Designing a minibinder against a durum wheat OTU domain protein

The target is an OTU domain-containing protein from Triticum turgidum subsp. durum, possibly a single domain of it.

Target sequence: MSEFRAQLGSFGLKIVEVTADGNCFFRAMGDQLEGDEGQHIKYREMVVHYILEHREEFEPFIEDEVPFDDYCDSMMKDGTWAGNMELQAGSLVTGRNICIHMLNSPRWYINNFSGREASNMVHLSYHHGEHYNSVRLTEDPCQDRFQCSQHQQQCSNESERLKEIFKQISL

Starting binder, 64 residues: QMRKLTEKEKRRLINAMPYLNEVIQKFFQAIRSGKLSDEEKEEVRRLAKKITRAINFIPKLLQQ

The target site offers nonpolar side chains (Pro60, Phe61, Met85, Trp108), amides (Asn84, Gln88) and acids (Glu57, Glu63, Asp64) to the binder's two helices. Each design edits the best one so far, the incumbent. However plausible they seem, all structures and binding effects here are computed, not measured.

1. The predicted binding call for R11Y+Q25N+F28V is a large loss. No reliable pose emerges. In the starting binder, Phe28 nestles among target Phe58, Phe61, Met85 and Gln88, while Gln25 hydrogen-bonds to that same glutamine. Shortening both plausibly leaves a gap.

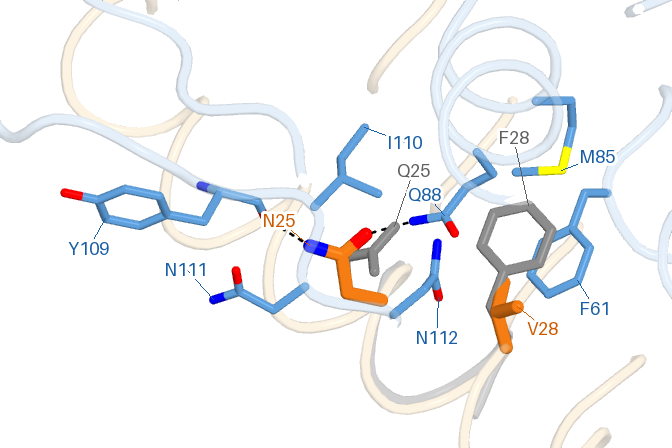
F28V and Q25N (old side chains gray, new orange) near target Phe61, Met85, Gln88 and Ile110 (blue). Each close-up shows one of several predicted models, with close polar atoms joined by dashes; some don't hold up in repeat predictions, and the text doesn't count them.

2. Following I14D+Q25L+K41R, the modelled complex shows impaired binding. The pose shifts, and binder Asp14 gains a hydrogen bond to target His128. Binder Leu25 still touches target Gln88 but cannot hydrogen-bond to it, one possible cost.

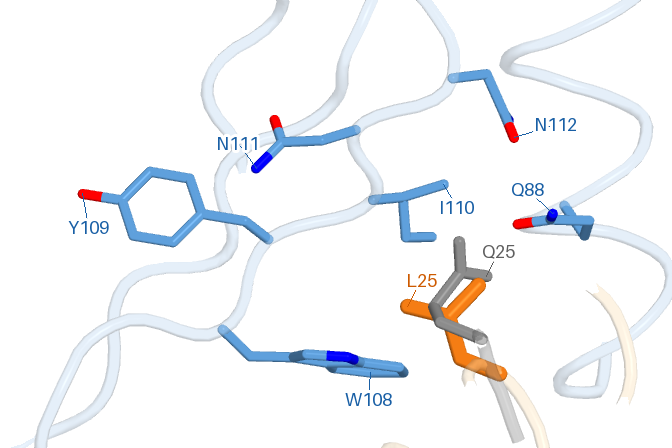
Q25L near target Gln88 and Ile110.

3. N21M+I24M+Q29Y versus the incumbent: the predicted advantage goes to the incumbent. Both methionines preserve packing, but the hydrogen bonds from binder positions 21 and 25 to target Asn84 and Gln88 disappear. Nonpolar contact may be a poor substitute for pairing these amides.

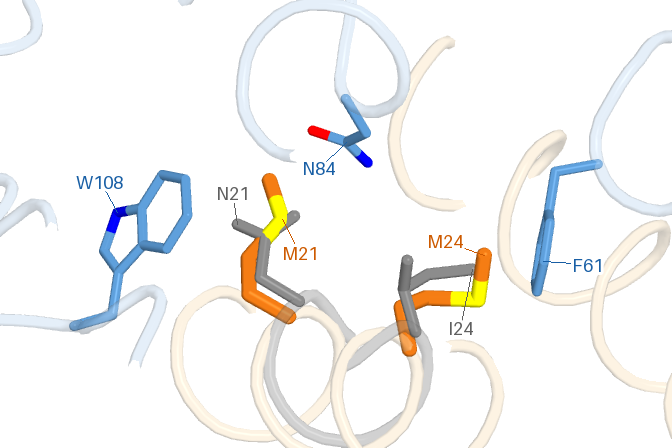
N21M and I24M near target Phe61, Asn84 and Trp108.

4. Should F27Y+A48L+I55P be made, recognition of the target is expected to deteriorate sharply. The binder cannot be placed with confidence. Its small Ala48 lies against target Pro60 and Phe61, where leucine may not fit, and proline may also disrupt the second helix.

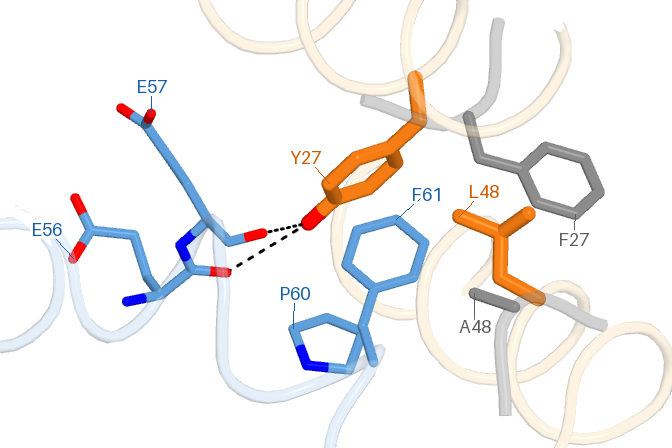
F27Y and A48L near target Pro60 and Phe61.

5. The computed binding call for F28T+R32F+I55S is a large loss. Again the pose is uncertain. The binder gives up both its Phe28 ring and the Arg32 charge that pairs with target Glu57, and either could matter.

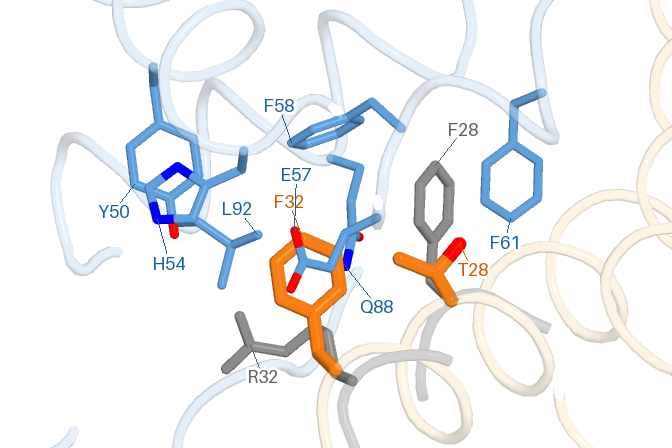
R32F and F28T near target Glu57, Phe61 and Leu92.

6. Following R53D, the complex shows impaired predicted binding. Binder Arg53 only grazes target Glu63, and aspartate finds no lasting partner. An acid beside this acidic loop may be repelled. Elsewhere, hydrogen bonds to target Asn84 and Ser105 vanish.

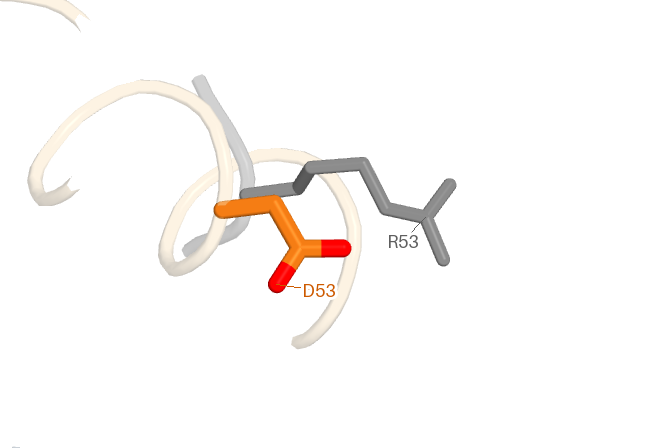
R53D, with the old binder laid onto the new pose and no target residue close enough to draw.

7. T52L versus the incumbent: the predicted advantage goes to the variant. Binder Thr52 scarcely reaches target Phe61, whereas leucine rests against target Asn84, probably filling spare room. Contacts along the first helix also rearrange. T52L is carried forward.

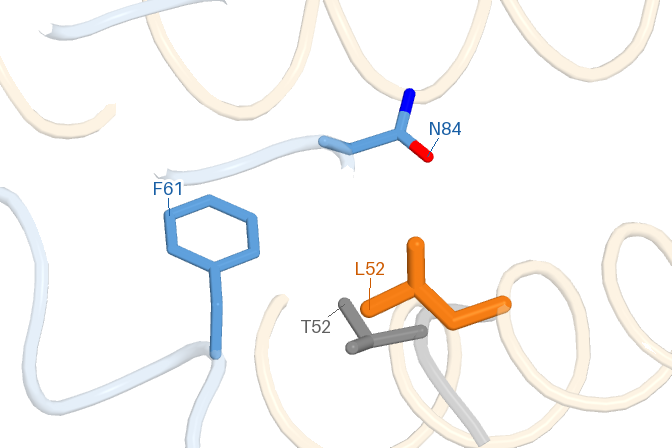
T52L near target Phe61 and Asn84.

8. Should F27I be made, recognition is predicted to deteriorate. Binder Phe27 leans on target Phe61, and isoleucine loses that contact. The shorter, branched side chain apparently lacks the ring's reach.

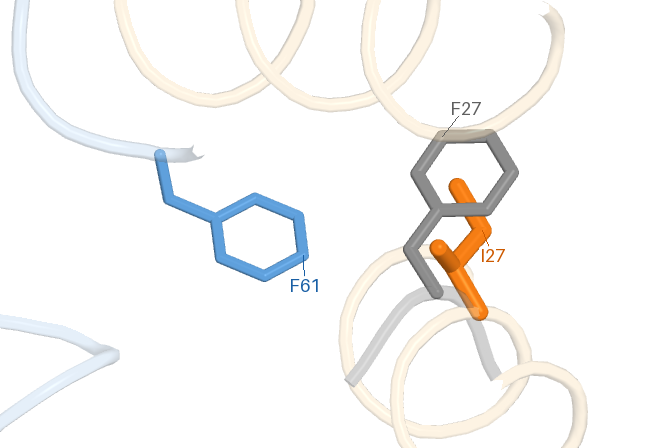
F27I near target Phe61.

9. The modelled binding call for F28M+Q29Y+R32S is a large loss. There is no trustworthy pose to inspect. Flexible methionine may replace the binder's Phe28 ring poorly, and serine cannot keep the salt bridge to target Glu57, but the effects cannot be separated.

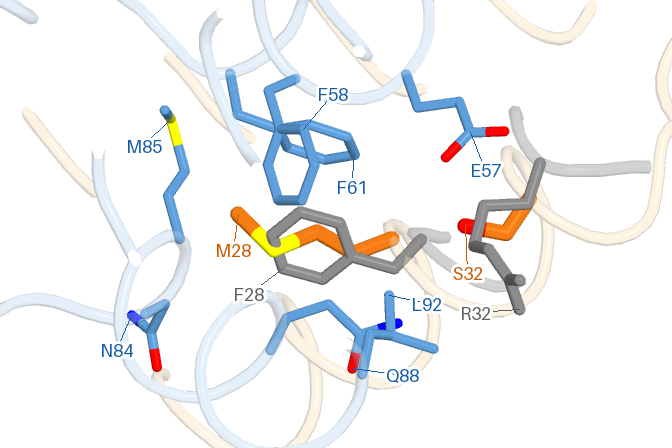
F28M and R32S near target Glu57, Phe61, Met85 and Leu92.

10. Following R11K+Y19S+I31W, the complex shows improved predicted binding. Like the isoleucine before it, binder Trp31 touches target Phe61, but it also covers target Pro60 and hydrogen-bonds to the Glu56 backbone. Binder Lys11 and Ser19 make no stable contacts, so tryptophan is the likeliest contributor, though untested alone. All three edits are kept.

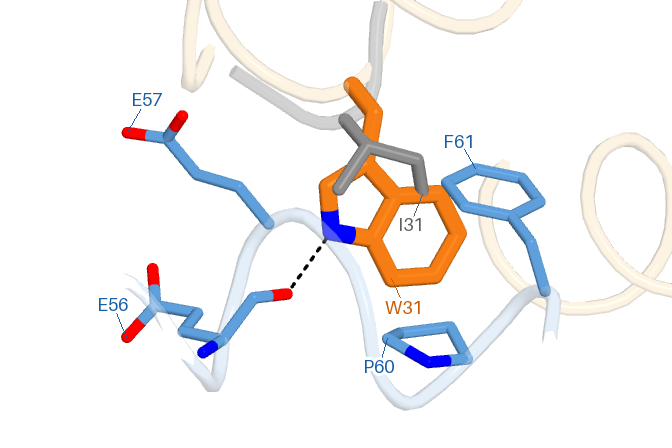
I31W near target Glu56, Pro60 and Phe61.

11. E22D versus the incumbent: predicted binding is roughly a tie. The shorter aspartate loses binder Glu22's contact with target Trp108, which suggests that this contact is worth little. The incumbent stays.

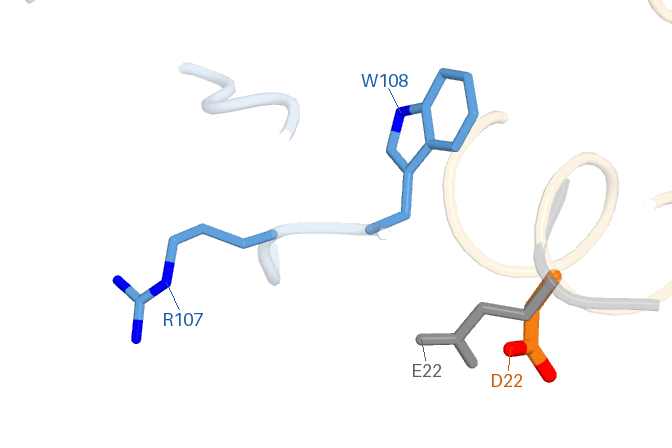
E22D near target Arg107 and Trp108.

12. Should P18A+N21P+I24F be made, recognition is expected to deteriorate greatly. Binder Phe24 reaches target Phe61 and Met85, but binder Pro21 forfeits the hydrogen bond to target Asn84. Lacking a backbone NH, proline may also distort the first helix.

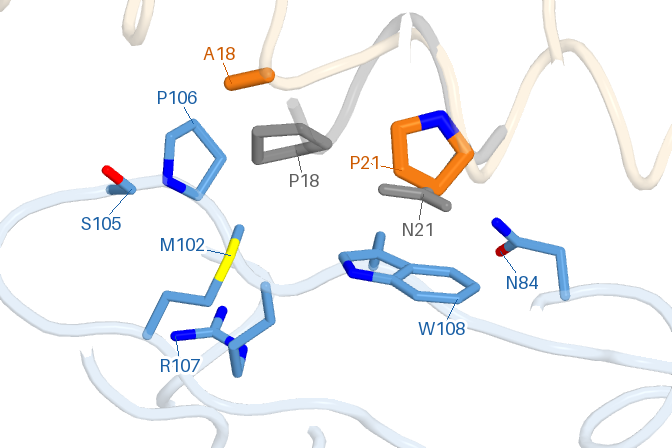
P18A and N21P near target Asn84, Met102, Pro106 and Trp108.

13. The predicted binding call for N15L+M17L+N21Y is a loss. Binder Tyr21 lies against target Asn84 and Trp108 without asparagine's hydrogen bond, and binder Leu17 only brushes target Met102. As in designs 3 and 12, the missing bond is a plausible cause.

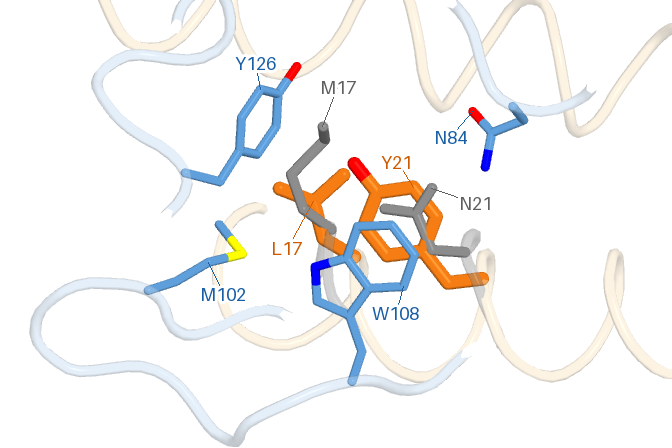
N21Y and M17L near target Asn84, Met102 and Trp108.

14. Following R32Q+R53K+I55V, the modelled complex shows severely impaired binding. The incumbent's Arg32 and Arg53 form salt bridges with target Glu57 and Glu63, and both are lost. Glutamine has no charge, while lysine keeps it but may lack arginine's reach. Binder position 55 remains marginal to the interface.

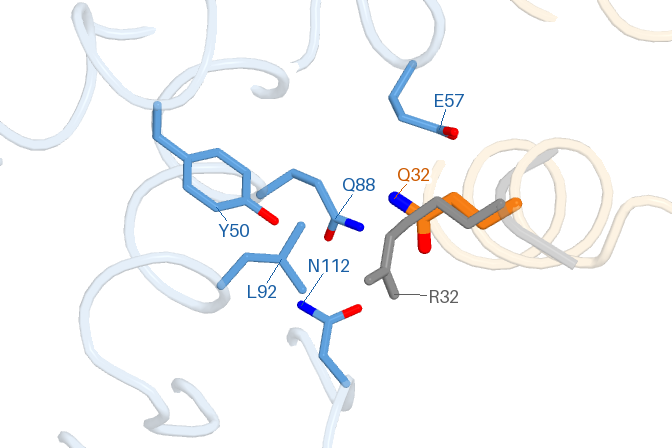
R32Q near target Glu57, Gln88 and Leu92.

15. P18A+K49H+P59A versus the incumbent: the computed advantage goes to the variant. Binder His49 gives up lysine's salt bridge to target Asp64 but hydrogen-bonds to the target backbone at Pro60 as well as Ile62. The alanines retain contact with target Trp108 and Gly129 and may steady the helices. Either effect could help, and all three edits are carried forward.

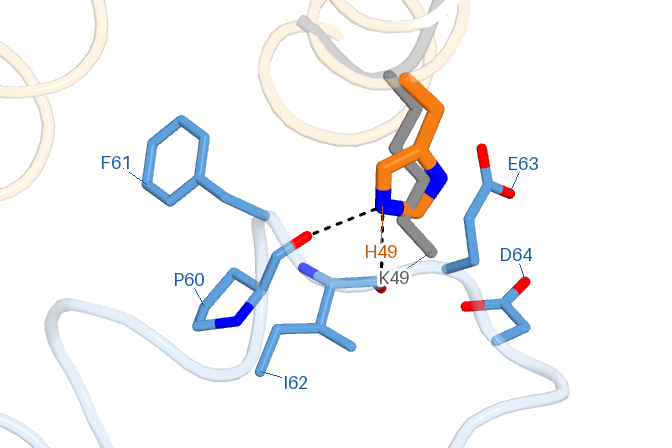
K49H near target Pro60, Phe61, Ile62 and Asp64.

16. Should R32V be made, recognition is predicted to deteriorate. Valine still touches target Glu57 but loses the salt bridge and its own contact with target Leu92. This single edit suggests that the position needs arginine's charge, its length, or both.

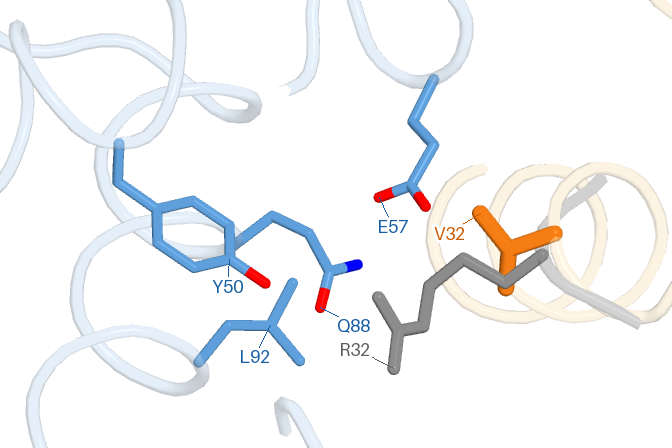
R32V near target Glu57 and Leu92.

The best is design 15, which carries R11K+P18A+Y19S+I31W+K49H+T52L+P59A and is predicted to bind far better than the start.

Final sequence: QMRKLTEKEKKRLINAMASLNEVIQKFFQAWRSGKLSDEEKEEVRRLAHKILRAINFIAKLLQQ

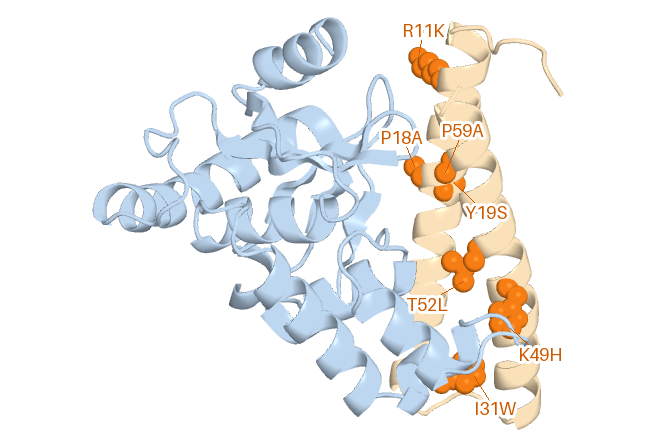
The final complex, with the target pale blue, the binder pale orange and side chains that differ from the start as orange spheres.

The predictions favor aromatic side chains around target Phe61, supplied by binder Phe27, Phe28 and Trp31, although only Phe27 is tested alone. They also favor arginines at binder positions 32 and 53, facing target Glu57 and Glu63, and leucine at 52 against target Asn84. With less certainty, since the edits come in groups, they favor a binder with Asn21 hydrogen-bonding to that same asparagine, Gln25 retained, His49 engaging the target's loop backbone, and alanines at 18 and 59. Binder position 22 accepts either acid.

The predictions disfavor shrinking the aromatic cluster, removing or reversing the arginine charges, and trading hydrogen-bonding amides for bulk. New prolines within the helices and a larger residue at binder position 48 also appear best avoided.